The target is a MarR family DNA-binding transcriptional regulator from Streptosporangiaceae.

Target sequence: MTASGLAAAEQITPQSMAVILAALHDQGFVDRVPDPHDRRQILWSVTTRGREAVAEDRARRARWLVTAIDEELTDEETARLRDAARLLNRIMDRSETDGS

Starting minibinder: GAKKIFNKFKSIYKLRQLIFDIILVLDGDDALEIAREIRKAIHYQRRSFRKFKKKSPNKELEEGYNEFEKKLDKTVSALDKRVTLLALINQ

Here is the predicted structure of the unmutated complex.
């Protein structure tokens, strides 16, 4: 995807998207390749390292979340949090059912 | 007063961070849409906090204000990167 297409999809300025993509590229999380059909265009894609970074971060957050809940919240606060998560899951289930 | 409002900003921020963590763990197409909403909400919260800081200066709270604003800036940068990666992965 081009930077301008991605900026439009994310509803941020092209300048902001360029800064974000440059930072991700510096970390090795995205690659850029000139479009072979239009050499004025740069196509951005996620690297294997970028996919691994997302997966590793997700795993770390899951472990952290369980530990943090046990250490910081009362049983009542944990129950309220679980109820809030159910509401979020309901929203997500509606979107998944819609296929959008 | 100012301290009560500042504490509310911090509490809402902590709750949004937790929701973001939960949503990322749930994994799926809905996670991207919700991550986008949380990114928008954090950007809005940073703008609102900057406005609050300017309108309600407080010498006692100034260090806390600056520390919280730095935390918001770091979170905005991290969310911008993470939502962009998720968008590229899911396209």
């Amino acid at each position: 995807m081009t930077a301008s297409g991605l900026a439009a999809a994310e509803q941020i300025t092209p300048q902001s998207m360029a800064v974000i993509l440059a930072a991700l590229h510096d970390q090795g999380f995205v690659d850029r390749v000139p479009d072979p059909h239009d050499r004025r265009q740069i196509l951005w894609s996620v690297t294997t390292r970028g996919r691994e970074a997302v997966a590793e971060d997700r795993a770390r957050r899951a472990r952290w979340l369980v530990t943090a809940i046990d250490e910081e919240l009362t049983d009542e606060e944990t129950a309220r949090l679980r109820d809030a998560a159910r509401l979020l899951n309901r929203i997500m289930d509606r979107s998944e059912t819609d296929g959008s | 007063g100012a301290k009560k409002i500042f504490n509310k900003f911090k509490s809402i921020y902590k709750l949004r961070q937790l929701i973001f963590d939960i949503i990322l763990v749930l994994d799926g197409d809905d996670a991207l849409e919700i991550a986008r909403e949380i990114r928008k909400a954090i950007h809005y919260q940073r703008r609102s906090f900057r406005k609050f800081k300017k309108k309600s200066p407080n010498k006692e709270l100034e260090e806390g204000y600056n520390e919280f604003e730095k935390k918001l800036d770091k979170t905005v940068s991290a969310l911008d990167k993470r939502v962009t990666l998720l968008a590229l992965i899911n396209q």

All structures and binding outcomes here are a model's predictions, not measurements.

How does Leu88→Phe, in the binder's third helix, affect binding?

Prediction: The mutant is predicted to bind worse than the starting sequence, which remains the parent. Leu88 rests against the target's Leu6 and Trp44, while phenylalanine also reaches Leu21, Val30, Ser45 and Val46. Touching more residues need not mean fitting better, and the rigid ring may crowd this pocket.

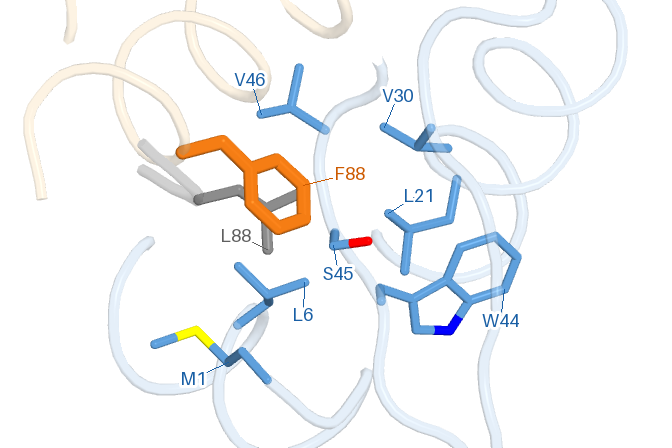
Leu88→Phe, with the old side chain in gray, the new in orange and target residues, including Leu6, Trp44 and Val46, in blue. These views use one predicted model apiece and draw its polar contacts as dashes; only those that persist from model to model count as bonds in the text.

What does Asn58→Asp do in a loop of the binder?

Prediction: The score is about the same, and the mutation is not kept. Neither residue has a lasting contact with the target, so the added charge probably has little to act on.

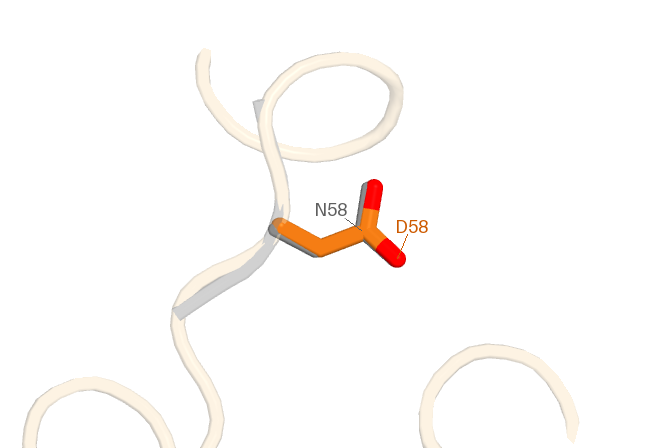
Asn58→Asp, with the old binder overlaid on the new pose and no target residue near enough to draw.

Does Ile34→Leu, in the second helix, make a difference?

Prediction: Binding is about as likely as before, by the model, and Ile34 stays. Isoleucine has no consistent partner, whereas leucine touches the target's Arg86. This contact with a flexible, charged side chain seems to be worth little.

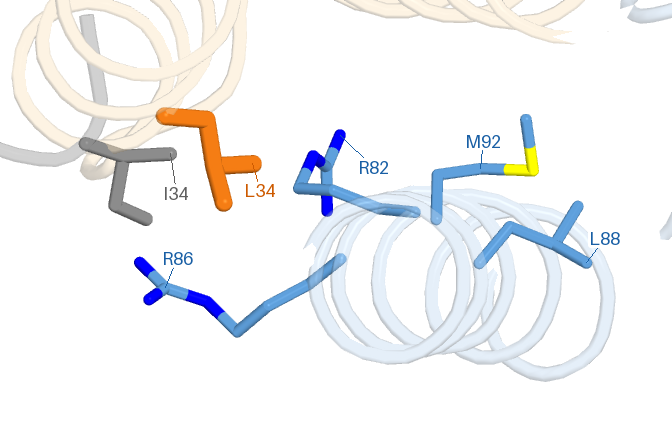
Ile34→Leu, shown with target Arg82, Arg86, Leu88 and Met92.

What follows from Arg82→Leu in the binder's third helix?

Prediction: This mutant is far superior by the score and becomes the parent sequence. The arginine lies against target Val54 and forms a salt bridge with Asp57, but also sits close to the positive charge of target Arg61. Leucine keeps only the Val54 contact. Elsewhere, binder Phe20 now meets Arg61, and binder Ile22 meets target Ala85. Relief of charge repulsion plausibly outweighs the lost salt bridge.

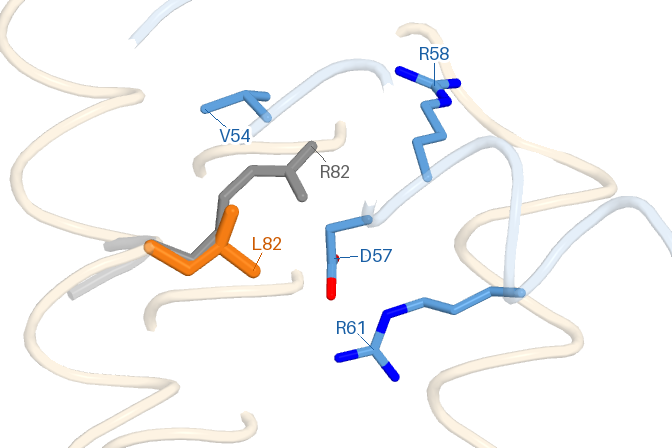
Binder Arg82→Leu beside target Val54, Asp57, Arg58 and Arg61.

How does Ile19→Phe fare in the first helix?

Prediction: It is inferior by the score and is dropped. Ile19 sits against the target's Leu88, Asn89 and Met92. Phenylalanine keeps these and adds Ala85, but binder Ile22 loses its own contact with that alanine. The ring may be too bulky for the helices to settle closely together.

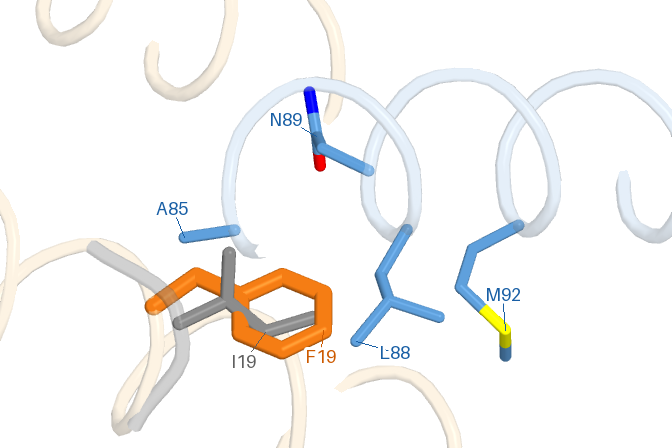
Ile19→Phe facing target Ala85, Leu88, Asn89 and Met92.

What happens with Ile89→Tyr, near the end of the third helix?

Prediction: The model finds this mutant less likely to bind, so Ile89 stays. Isoleucine spans the target's Val46, Arg51 and Val54, whereas tyrosine retains only Arg51. Losing two hydrophobic partners probably costs more than a new contact between binder Val25 and target Val66 returns.

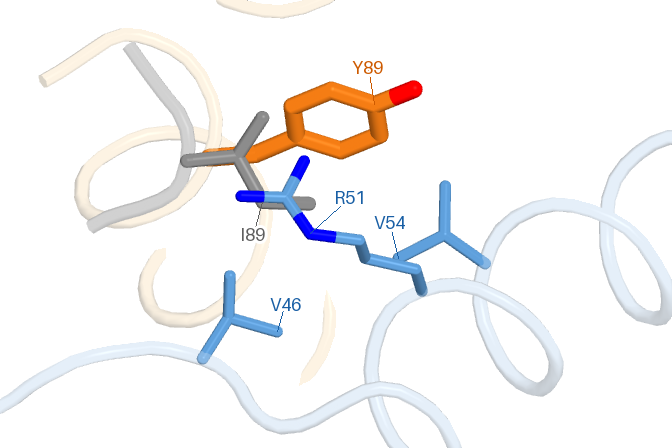
Ile89→Tyr with target Val46, Arg51 and Val54.

What is the effect of Ile19→Val/Gly28→Pro, in the first helix and the loop after it?

Prediction: The double mutant is predicted to bind better and becomes the parent sequence. Val19 keeps the target's Leu88, Asn89 and Met92 as partners and adds Ala85. Pro28 leans on target Arg58, which glycine only grazes, and binder Val25 gains target Val66. Valine may allow closer packing and proline may stiffen the loop, but neither is tested alone, so the credit cannot be divided.

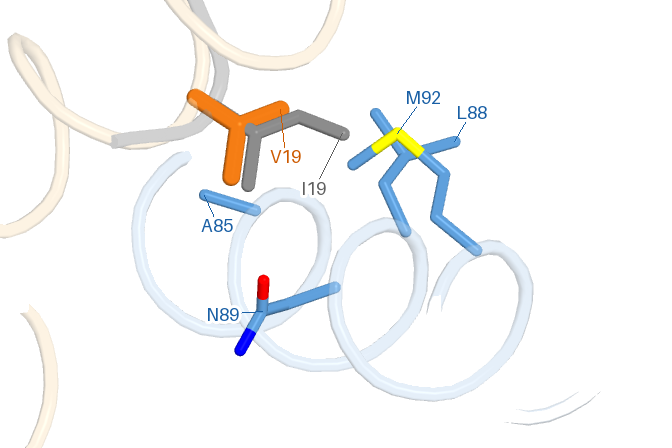
Ile19→Val among target Ala85, Leu88, Asn89 and Met92.

How does the binder respond to Leu88→Asn in its third helix?

Prediction: It is far less likely to bind, by the model, and the parent sequence stands. Leucine nestles against the target's Leu6 and Trp44, but the mutant cannot be placed reliably, so its contacts are unknown. A small polar amide is presumably costly to bury in this hydrophobic pocket.

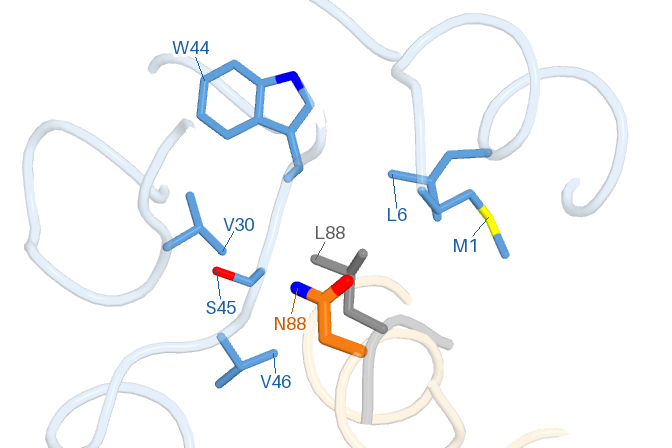
Leu88→Asn, overlaid on the parent's pose, with target residues including Leu6, Val30, Trp44 and Val46.

What comes of Ile23→Gln in the first helix?

Prediction: The mutant is superior by the score and is carried forward as the parent sequence. Isoleucine touches target Ala85, whereas glutamine hydrogen-bonds to Asn89, an amide well matched to its own.

Other contacts shift too. Binder Lys8 gains a hydrogen bond to target Ser95, binder Leu26 gains a backbone hydrogen bond with target Arg82, and binder Ile12 meets target Met92. Meanwhile the binder's Arg16 loses a hydrogen bond to the Met92 backbone, its Val19 leaves Asn89 and its Ile22 leaves Ala85. The benefit may reflect this wider resettling as well as the glutamine's bond.

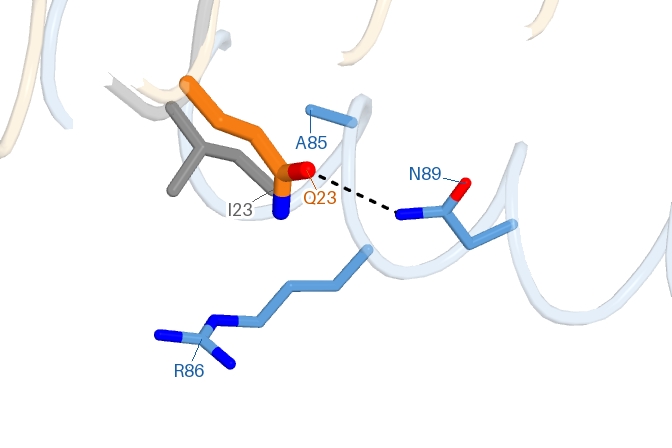
Ile23→Gln next to target Ala85, Arg86 and Asn89.

Where does Arg16→Ile, also in the first helix, leave the design?

Prediction: It is predicted to bind worse, and Arg16 is retained. Arginine lies along target Met92 and forms salt bridges with Asp93 and Glu96; isoleucine keeps only Met92. The binder's Lys8, Ile12 and Val19 also lose hold of target Ser95, Met92 and Ala85, respectively. The charge pairs likely anchor this stretch of helix.

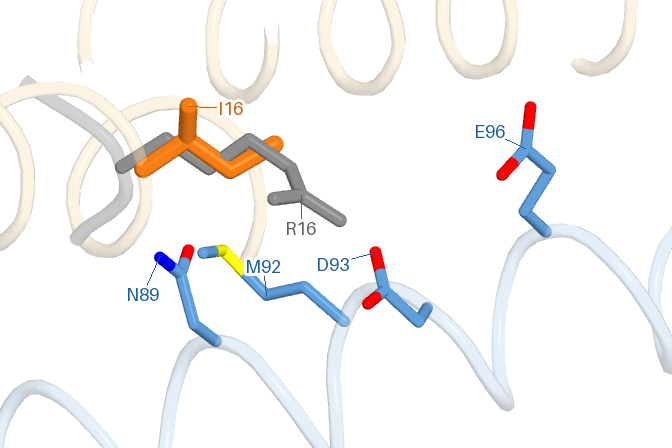
Arg16→Ile opposite target Asn89, Met92, Asp93 and Glu96.

How does Asp27→Gln, in the loop after the first helix, compare with the parent sequence?

Prediction: The two are roughly level by the score, so Asp27 stays. Glutamine still touches the target's Arg82 but gives up aspartate's salt bridge to it, and binder Leu26 loses its backbone hydrogen bond there. These bonds appear to add little, perhaps because water competes for them.

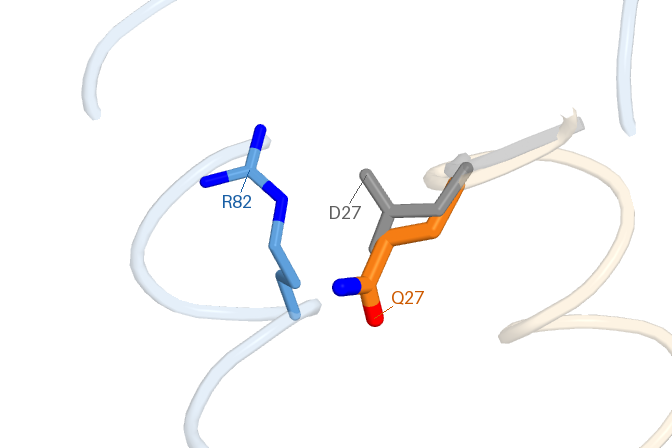
Asp27→Gln beside target Arg82.

What does the first helix make of Arg16→Phe?

Prediction: By the score this mutant is inferior, and it is set aside. Phenylalanine preserves the contact with target Met92 but cannot form the salt bridges to Asp93 and Glu96. The binder's Glu37 gains a hydrogen bond to target Asn89 and its Tyr44 reaches target Ser95, while its Lys8 and Ile12 lose Ser95 and Met92. Two differently shaped hydrophobic replacements both fall short, which suggests that the charge matters.

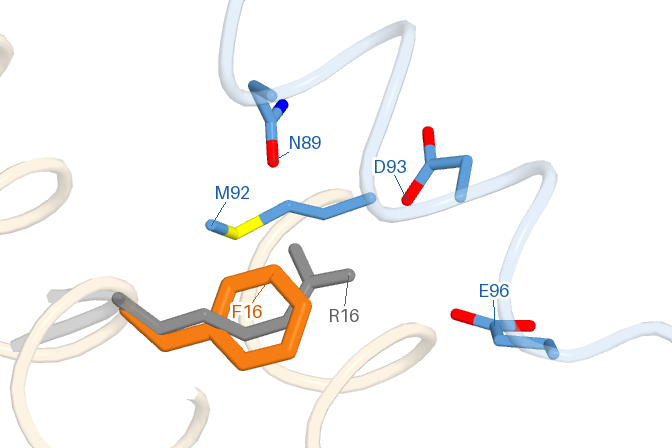
Arg16→Phe with target Asn89, Met92, Asp93 and Glu96.

What results from Gln23→Asp/Leu88→Val, in the binder's first and third helices?

Prediction: The pair makes binding less likely, by the model, and neither mutation is kept. Asp23 loses the hydrogen bond to target Asn89 and only brushes that residue and Ala85. Val88 keeps target Leu6 and Val46 but trades Trp44 for Ser45. The binder's Leu26, Asp27 and Leu85 also part from target Ile69, Arg82 and Val46, respectively, though its Thr84 gains Met17. Either mutation, or both, could be responsible.

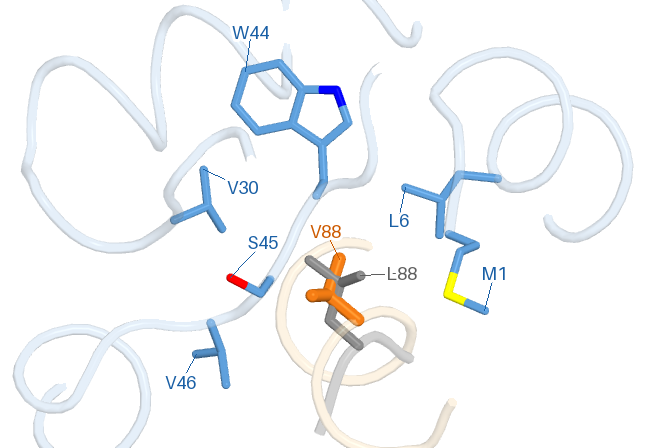
Leu88→Val amid target residues including Leu6, Trp44, Ser45 and Val46.

Does Lys8→Ile, early in the first helix, alter the picture?

Prediction: Modelled binding is essentially unchanged, and the parent sequence stands. Lysine's hydrogen bond to target Ser95 disappears and isoleucine finds no regular partner, while the binder's Leu85 and Leu88 slip away from target Val46. The Ser95 bond thus looks dispensable.

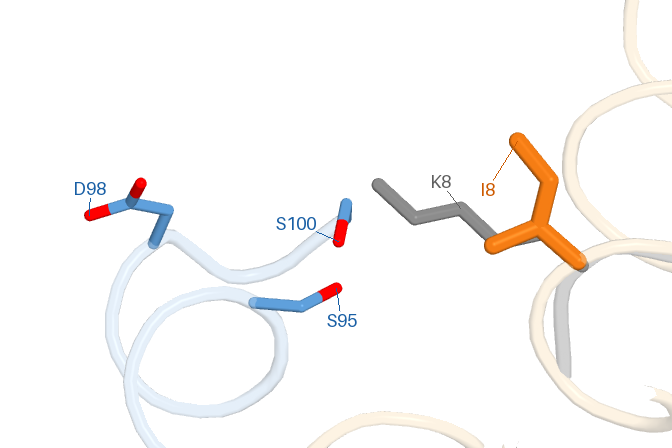
Lys8→Ile near target Ser95, Asp98 and Ser100.

How does Asp27→Trp fare in the loop after the first helix?

Prediction: The mutant is predicted to bind about as well as the parent sequence and is not adopted. Tryptophan lies against the target's Arg82 and Arg86, replacing the salt bridge to Arg82. Binder Pro28 gains a backbone hydrogen bond to target Arg58, and binder Leu26 loses target Ile69. With glutamine also neutral here, position 27 seems permissive.

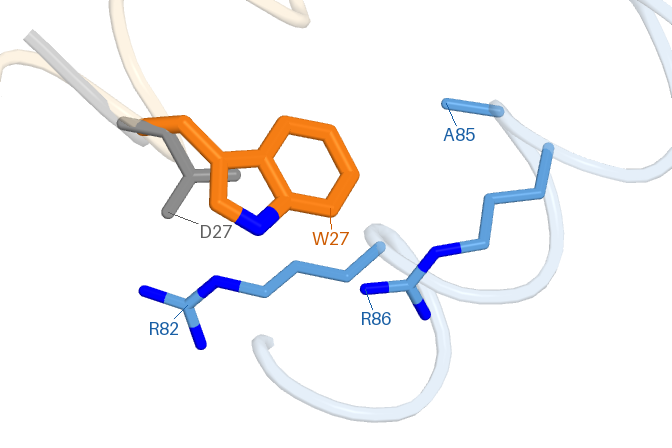
Asp27→Trp alongside target Arg82, Ala85 and Arg86.

What does Asp80→Asn do in the third helix?

Prediction: The score hardly moves, and Asp80 stays. Both side chains rest on target Ile20, a contact that probably depends on their similar shape more than on charge. Binder Arg39 gains a salt bridge with target Glu10, while binder Leu26 loses target Ile69.

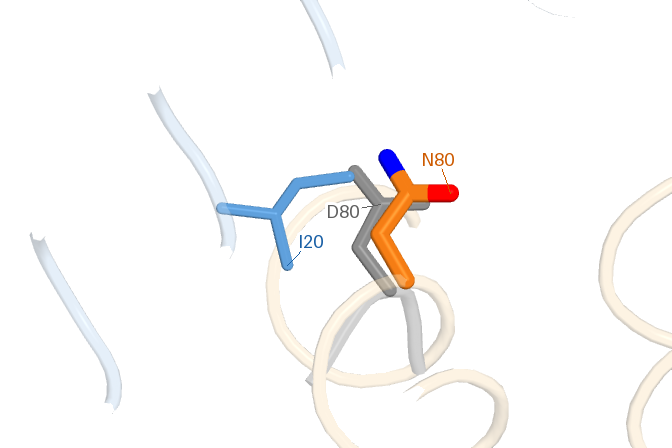
Asp80→Asn against target Ile20.

The best design overall carries Ile19→Val/Ile23→Gln/Gly28→Pro/Arg82→Leu. It is predicted to bind far better than the start, with a confidently modelled interface.

Final sequence: GAKKIFNKFKSIYKLRQLVFDIQLVLDPDDALEIAREIRKAIHYQRRSFRKFKKKSPNKELEEGYNEFEKKLDKTVSALDKLVTLLALINQ

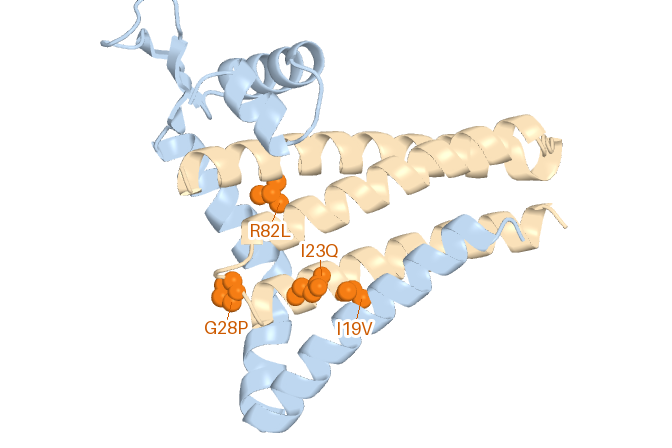
The final complex, with the target in pale blue, the binder in pale orange and side chains that differ from the start as orange spheres.

Against this target, the predictions favor an interface carried by the binder's first and third helices. The third does best with medium-sized aliphatic side chains: Leu82 on target Val54, Leu88 among target Leu6, Trp44 and Val46, and Ile89 on target Val46 and Arg51. Binder Leu85, never varied, extends this patch to target Leu24 and Phe29.

On the first helix, they favor a positive charge at 16 for target Asp93 and Glu96, a compact hydrophobic residue at 19 for target Leu88 and Met92, and a neutral amide at 23 for target Asn89. Valine at 19 and proline at 28 are supported only as a pair. Binder positions 8, 27, 34, 58 and 80 tolerate the mutations tried.

The predictions argue against arginine at binder position 82, close to target Arg61, against aromatic rings at 19, 88 or 89, and against hydrophobic replacements for Arg16. A polar residue such as asparagine at 88 is especially disfavored.